# Mutations of a nanobody against a bacterial DUF2442 protein

The starting design was a 116-residue nanobody (VHH) whose three CDR loops and adjoining framework sat against a bacterial DUF2442 domain-containing protein. All structures and binding outcomes here were computed, and none was measured experimentally.

Target sequence: MNPRVKAVKARDDYKLEITFSNGEVGMYDCSPLLNFGVFTELKDKIYFQQARAAHGTVVWPHEQDICPDTSYLDSVKIKKSPNKSLQRTGTKSRASTEFCRSAK

Starting nanobody: EVQLVESGGGLVQAGGSLRLSCAASGSISGKNTMGWYRQAPGKQRVVVASIFFSGMILYSNSVKGRFTISRDNAKNTVYLQMNSLKPEDTAVYYCWLHFPTGEDYWGQGTQVTVSS

Predicted structure:
């Protein structure tokens, strides 16, 4: 079971710094998404900066989201937090994961 | 340092099929995204499909349902199965490899021509 997104910080270069429920911190590169469908709106850097953690993943105001599993699997690990309390909160939000992965 | 070699292009009648392949060689380590772009005569290069290291797939709207992208991570190879081809699919198809550090690599392109 992959860790869930607990917190996100958008960077200026279309990358997300993601803190996962297991304490790991990863860098997720959104650049490959920017030319596809609903993700083309992310090219606006002011809009991109509005990324937030919700439902165990990253979401934007107009309902773009990243599949929770791929947010973890395609992130490059940059550090691991030793704080165990971060690991408890993300694993309980499975409903949003199913909406992302079950369709395809 | 990274080289991409496309194959499988050619001439085909409308409604036909082609399968493109692209093998990446050289210094390939870590997570990456592979994909296909195409450039029709006199137009800008546009995205066709991408596949993430995890296997997540994205298609442009113009090819959904007709094209299938896949990859073999052990061989660093990406494939594009193109079915129900239309004359508007005529283009040079480019293989693309993207690293999360921002580096992009492109193949030399392979011509796909769809006759009516």
């Amino acid at each position: 079971m992959n860790p869930r997104v607990k917190a996100v910080k958008a960077r200026d270069d279309y990358k997300l710094e993601i803190t996962f429920s297991n304490g790991e911190v990863g860098m997720y590169d959104c650049s490959p998404l920017l030319n596809f469908g609903v993700f083309t709106e992310l090219k606006d850097k002011i809009y991109f900066q509005q990324a937030r953690a919700a439902h165990g993943t990253v979401v934007w105001p107009h309902e773009q989201d990243i599949c929770p599993d791929t947010s973890y699997l395609d992130s490059v690990k940059i550090k691991k937090s030793p704080n165990k309390s971060l690991q408890r909160t993300g694993t309980k939000s499975r409903a949003s994961t199913e909406f992302c992965r079950s369709a395809k | 340092e990274v080289q991409l070699v496309e194959s499988g292009g050619g001439l085909v009648q409308a409604g036909g099929s082609l399968r493109l392949s692209c093998a990446a060689s050289g210094s390939i380590s870590g997570k990456n995204t592979m994909g296909w772009y195409r450039q029709a005569p006199g137009k800008q290069r546009v995205v066709v499909a991408s596949i993430f290291f995890s296997g997540m797939i994205l298609y442009s709207n113009s090819v959904k349902g007709r094209f299938t992208i896949s990859r073999d991570n052990a061989k660093n190879t990406v494939y594009l199965q193109m079915n129900s081809l239309k004359p508007e699919d005529t283009a040079v198809y480019y293989c693309w490899l993207h690293f999360p550090t921002g580096e992009d690599y492109w193949g030399q392109g392979t011509q796909v021509t769809v006759s009516s």

Numbering is sequential along each chain rather than by an antibody scheme. Residues belong to the nanobody unless marked as the target's.

T33, F52, W96 and H98 surrounded target P32, while V47, S50 and L58 lay against target F36. K31 hydrogen-bonded to the backbone of target L73 and S75, S54 to target D74, H98 to target D29, and the P100 backbone to target K15. Each mutant was built from and compared with the template, the best design up to that point.

## 1. K31S, L58M, F99N and P100G

Together, K31S, L58M, F99N and P100G gave a large predicted loss. The pose shifted, S31 lacked the lysine's hydrogen bonds, and G100 lost the bond to target K15. M58 reached further, to target F39 and F99, while N99 made no lasting contact. The lost polar anchors may have outweighed the added packing.

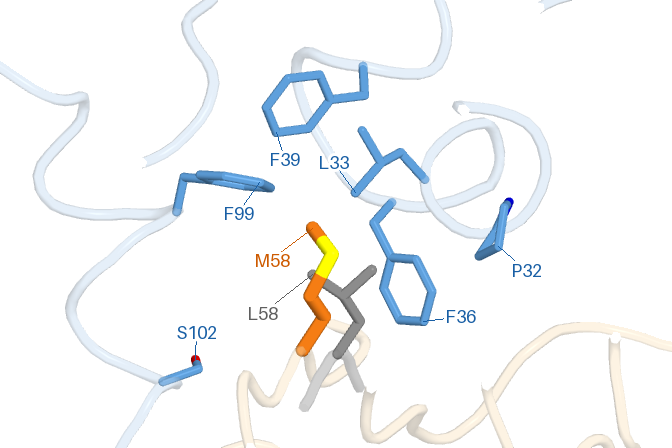
L58M near target L33, F36, F39 and F99, with the old side chain gray, the new one orange and target residues blue. Only one of the repeated predictions is pictured each time, with dashes for its possible hydrogen bonds; the text counts only contacts that most of the models share.

## 2. T33Y, S50V, F52Y and L58Q

The mutant carrying T33Y, S50V, F52Y and L58Q was predicted to bind far worse, and it could not be placed reliably. All four original residues had rested on the hydrophobic patch of target P32, L33 and F36. Added bulk or polarity there may have been responsible, but no single mutation could be blamed.

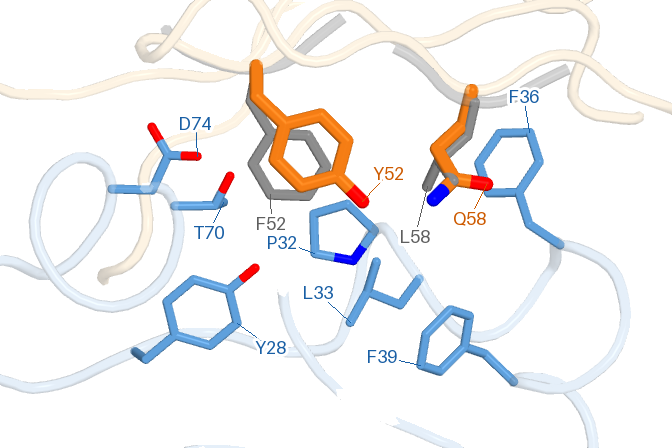
F52Y and L58Q with target P32, L33, F36 and D74.

## 3. S50G and Y59F

S50G with Y59F, both in CDR2, came out ahead in the prediction and became the template. G50 only grazed target F36, as did either ring at 59. H98 gained a hydrogen bond to target S31, although F52 lost contact with target D74 and L58 with target L33. Removing the serine side chain may have let the surfaces settle differently.

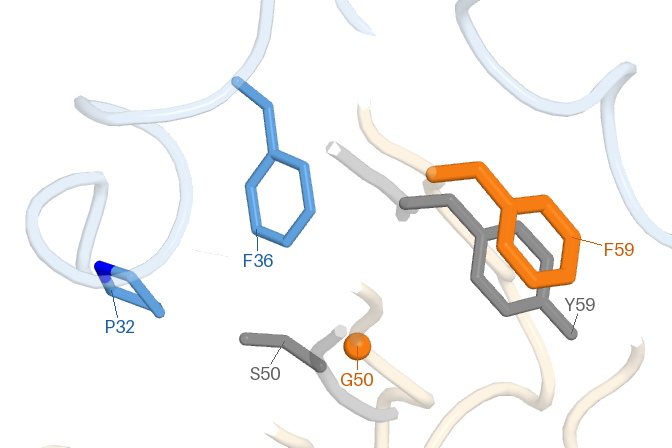
S50G and Y59F with target P32 and F36.

## 4. G50S

The reversion G50S was disfavored by the calculation. Serine again lay against target F36, and the F52 and L58 contacts just lost returned, so extra contacts did not ensure a better outcome. This isolated a preference for glycine, perhaps because a hydroxyl sits poorly against an aromatic ring.

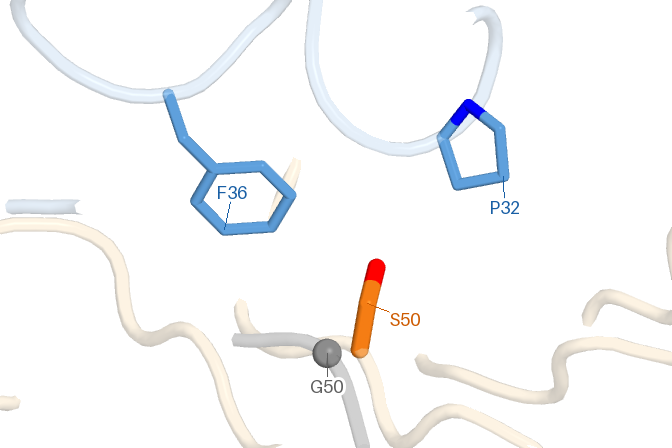
G50S beside target P32 and F36.

## 5. H98R

H98R in CDR3 produced a large predicted loss and no dependable pose. The histidine had hydrogen-bonded to target D29 and S31 while resting on target P32. Arginine can pair with aspartate, but its long, flexible chain probably could not replace a compact ring in that space.

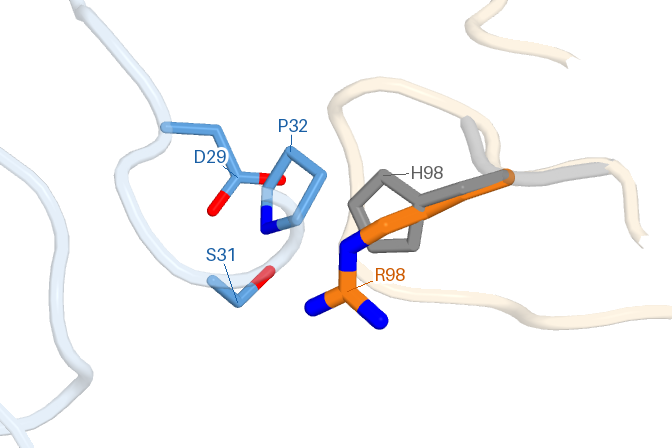
H98R laid onto the earlier pose, with target D29, S31 and P32.

## 6. F52W

F52W was predicted to bind better and was carried forward. The phenylalanine had covered target P32 and L33, and the larger indole also reached target F36 and D74, plausibly filling the hydrophobic patch more completely. K31 meanwhile traded its bond to target S75 for contact with target V76.

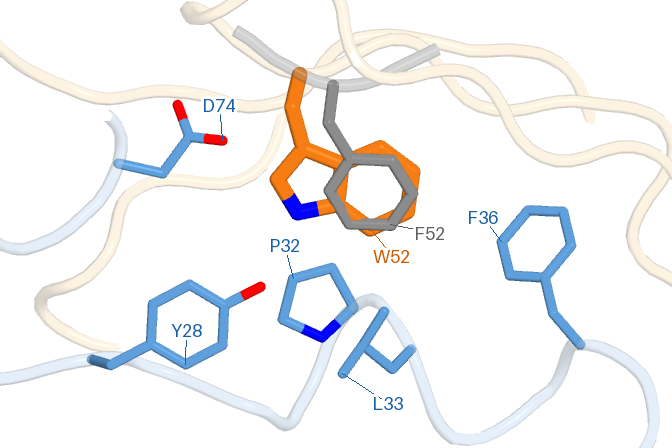
F52W among target Y28, P32, L33, F36 and D74.

## 7. H98W

H98W fell far behind in the prediction. Tryptophan lay against target D29 and P32 but made neither of the histidine's hydrogen bonds. T33 left target P32 and P100 lost its bond to target K15, although K31 regained its bond to target S75. Position 98 appeared to need histidine's size and polarity as well as a ring.

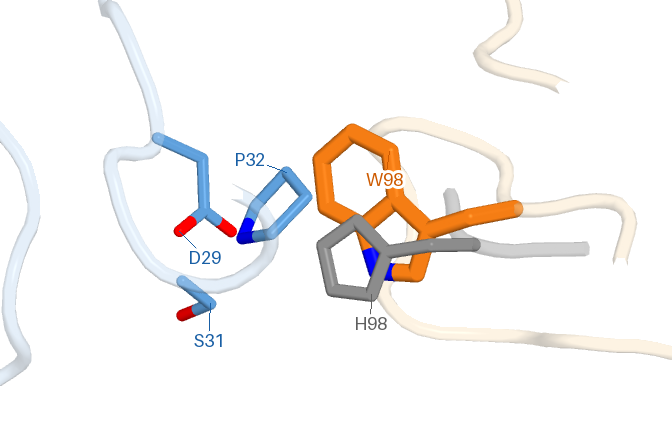
H98W with target D29, S31 and P32.

## 8. P100N

P100N left predicted binding essentially unchanged and was not retained. This CDR3 position gave up its bond to target K15 and its contact with target V76, and bonded instead to the backbone of target D74. K31 switched from target V76 back to target S75. The exchanges apparently balanced.

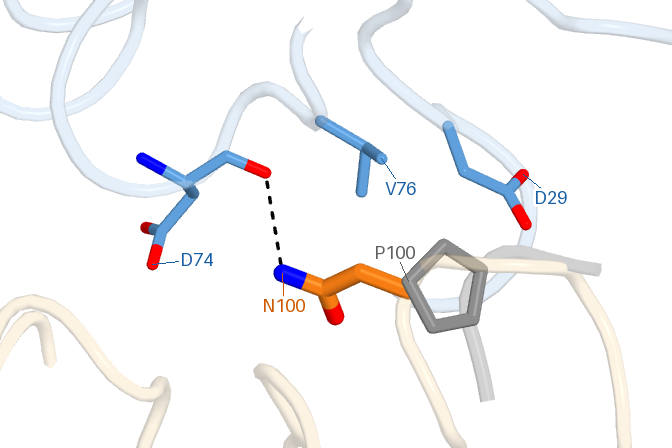
P100N with target D29, D74 and V76.

## 9. T33P

The calculation strongly disfavored T33P. Position 33 no longer held against target P32, and K31 lost its contacts with target L73, D74 and V76, while the F53 backbone gained a bond to target D74. Proline restricts the backbone and may have distorted CDR1.

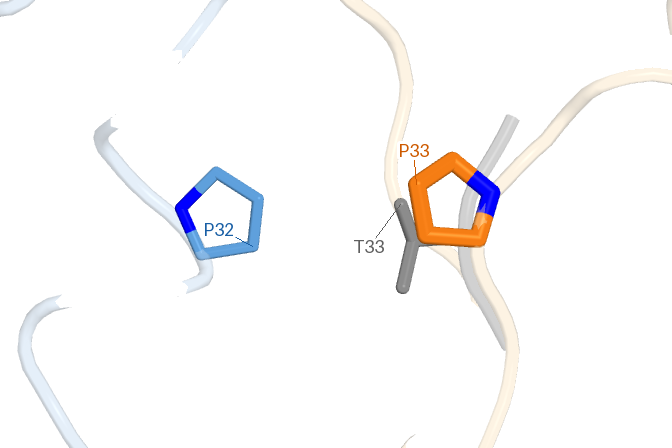
T33P beside target P32.

## 10. G50W

G50W was predicted to bind far worse, with no trustworthy placement on the target. Glycine had left little more than a glancing contact with target F36. Given that even serine was disfavored here, an indole probably had no room.

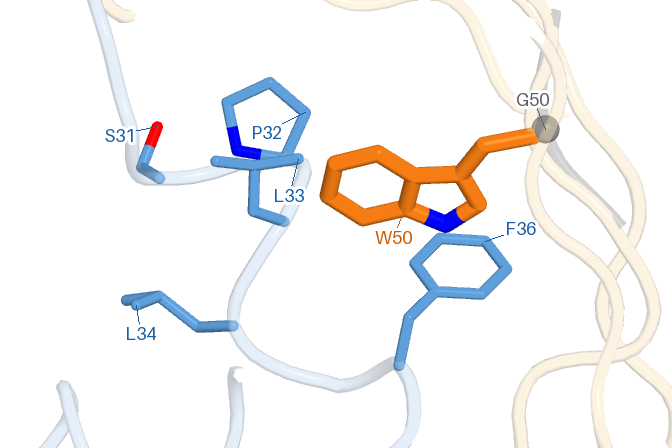
G50W laid onto the earlier pose, with target P32, L33 and F36.

## 11. W52Y, F53W, H98F and F99L

Combining W52Y, F53W, H98F and F99L caused a large predicted loss and left the pose uncertain. F53 and F99 had been peripheral, whereas W52 and H98 were central. Losing the indole's coverage and the histidine's hydrogen bonds was a likely cause, though the effects were not separated.

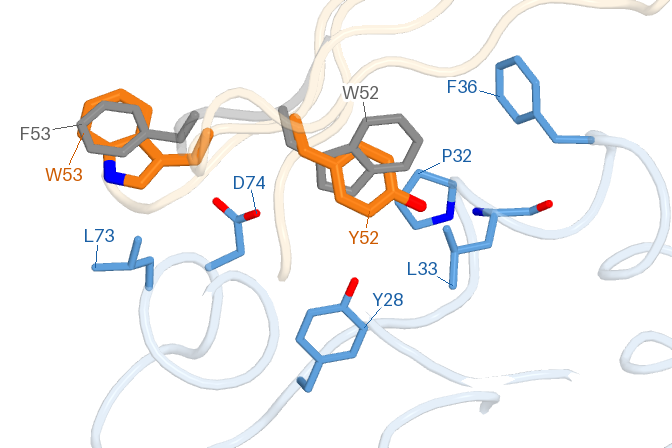
W52Y and F53W laid onto the earlier pose, with target P32, L33, F36 and D74.

## 12. K31R, T33V, S54G and L58Y

The set K31R, T33V, S54G and L58Y came out far behind in the prediction. R31 kept the bond to target L73 and, like the lysine, lay near the similarly charged target K77. V33 still touched target P32, and Y58 added target L33 to its contacts. G54, however, lost the side-chain bond to target D74 and the contact with target L73, which may have contributed alongside a shift in pose.

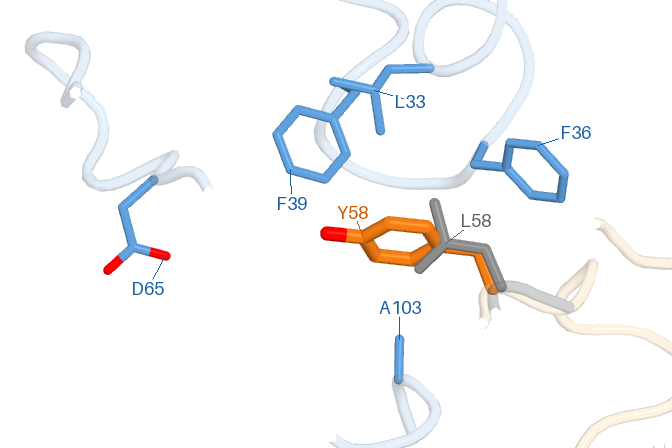
L58Y with target L33, F36 and F39.

## 13. I28L, F59Y, P100H and D104E

I28L, F59Y, P100H and D104E together yielded a predicted gain and formed the new template. H100 gave up the proline's contacts, bonding to the backbone of target D74 and also resting against that residue. T101 took over target V76 and K31 regained target S75, while H98 lost its bond to target S31. Positions 28, 59 and 104 made little or no contact, so P100H was the likeliest contributor, but it was not tested alone.

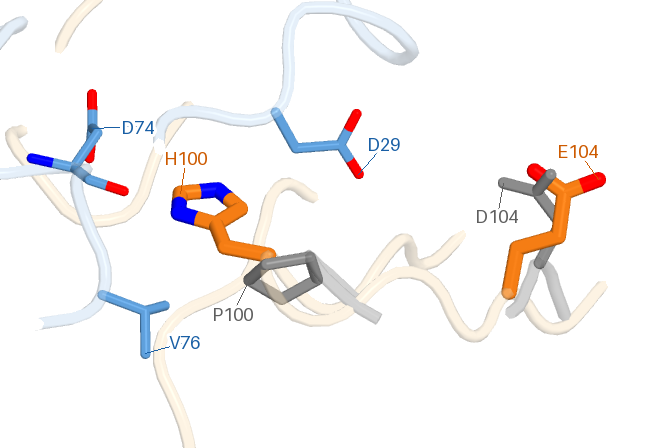
P100H and D104E with target D29, D74 and V76.

## 14. H98R

On this template, H98R was again predicted to bind far worse. No reliable pose replaced the one in which histidine bonded to target D29 and lay on target P32. The poor fit of arginine thus seemed independent of the intervening mutations.

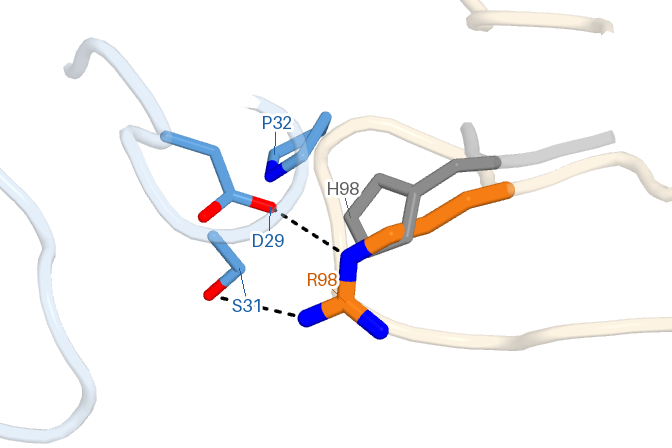
H98R with target D29, S31 and P32.

## 15. W52F and M56R

W52F with M56R brought a predicted loss. F52 no longer reached target F36 or D74, and L58 left target F39. R56 touched target F39 as well as T70, and the F53 backbone bonded to target D74. The result agreed with the earlier preference for tryptophan, leaving the arginine's own effect unresolved.

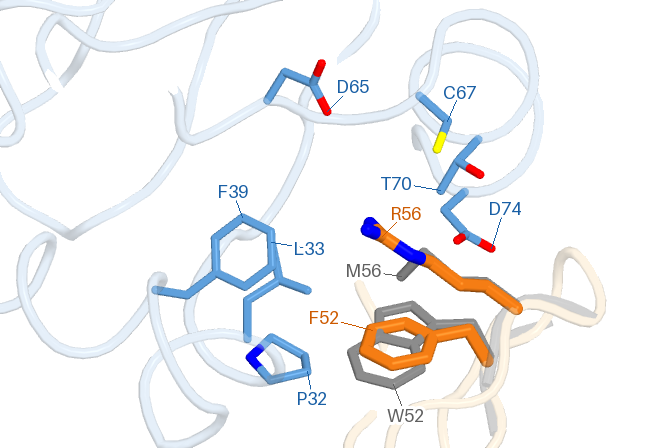
M56R and W52F with target P32, L33, F39, T70 and D74.

## 16. T33S

T33S came out behind in the prediction. Serine kept the hydroxyl but lacked threonine's methyl group, and the steady contact with target P32 disappeared. That small nonpolar contact therefore appeared to matter.

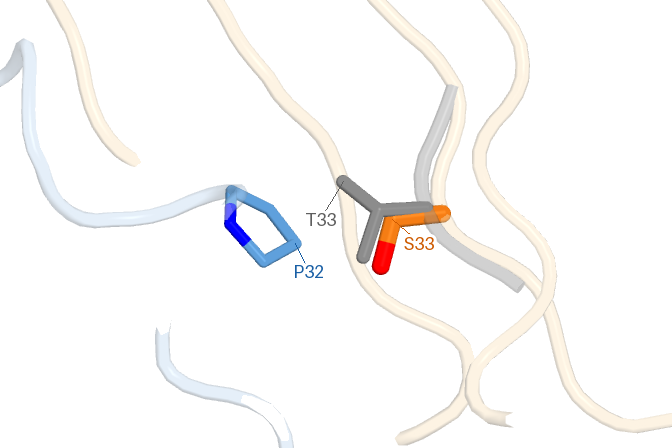
T33S beside target P32.

## 17. T33I, G50W, S54H and H100Y

The mutant with T33I, G50W, S54H and H100Y was heavily disfavored by the calculation and had no settled pose. It enlarged the residue facing target P32 and replaced both S54 and H100, which had bonded to target D74. G50W had already caused a large predicted loss alone, so little could be inferred about the others.

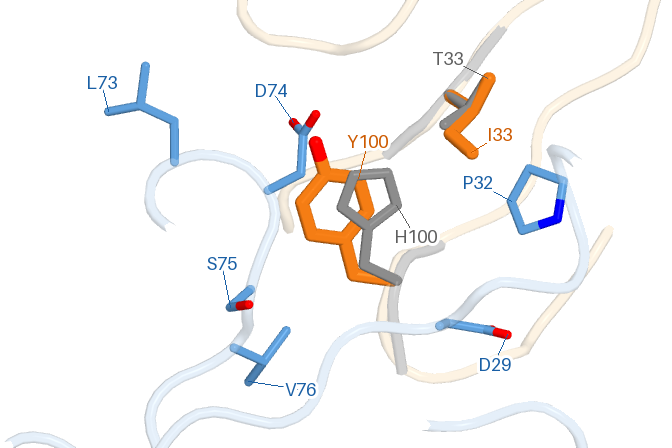
H100Y and T33I laid onto the earlier pose, with target P32, L73, D74 and V76.

## 18. F53P and G102Y

Pairing F53P with G102Y led to a large predicted loss, again without a credible pose. F53 had only brushed target L73 and D74, and G102 target K15 and D29, so lost contacts did not explain the result. Introducing proline or removing glycine may have changed the shapes of CDR2 and CDR3.

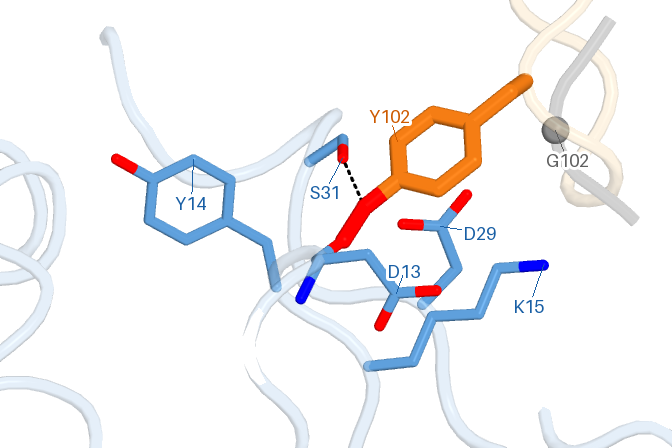
G102Y with target D13, Y14, K15, D29 and S31.

## Final design and target preferences

The best design was mutant 13, which was predicted to bind far better than the start, with a confidently modelled interface. It carried I28L, S50G, F52W, P100H and D104E, with position 59 back to tyrosine.

Final nanobody: EVQLVESGGGLVQAGGSLRLSCAASGSLSGKNTMGWYRQAPGKQRVVVAGIWFSGMILYSNSVKGRFTISRDNAKNTVYLQMNSLKPEDTAVYYCWLHFHTGEEYWGQGTQVTVSS

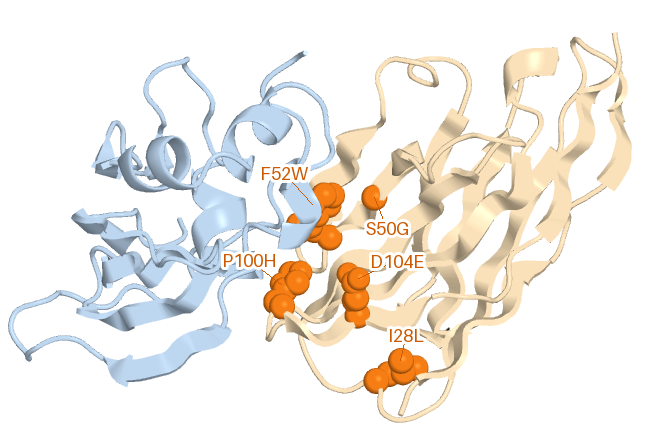
The final complex, with the target pale blue, the nanobody pale orange and side chains that differ from the start as orange spheres.

The predictions favored close nonpolar coverage of target P32, L33, F36 and F39: a broad indole at 52, threonine's methyl at 33 and no side chain at 50. W96, V47 and L58 completed this cover, M56 lay on target T70, and framework Y37 bonded to target N35.

Hydrogen bonds flanked that patch. The calculations favored a compact histidine at 98, facing target D29. The best design also held the target's L73 to S75 segment through lysine at 31, serine at 54 and histidine at 100, although those three were not individually shown to be necessary.

The predictions argued against serine or bulk at 50, proline or serine at 33, and arginine or tryptophan at 98. Combinations that removed the side-chain bonds of K31 or S54, or altered loop backbones with proline and glycine substitutions, also fared poorly.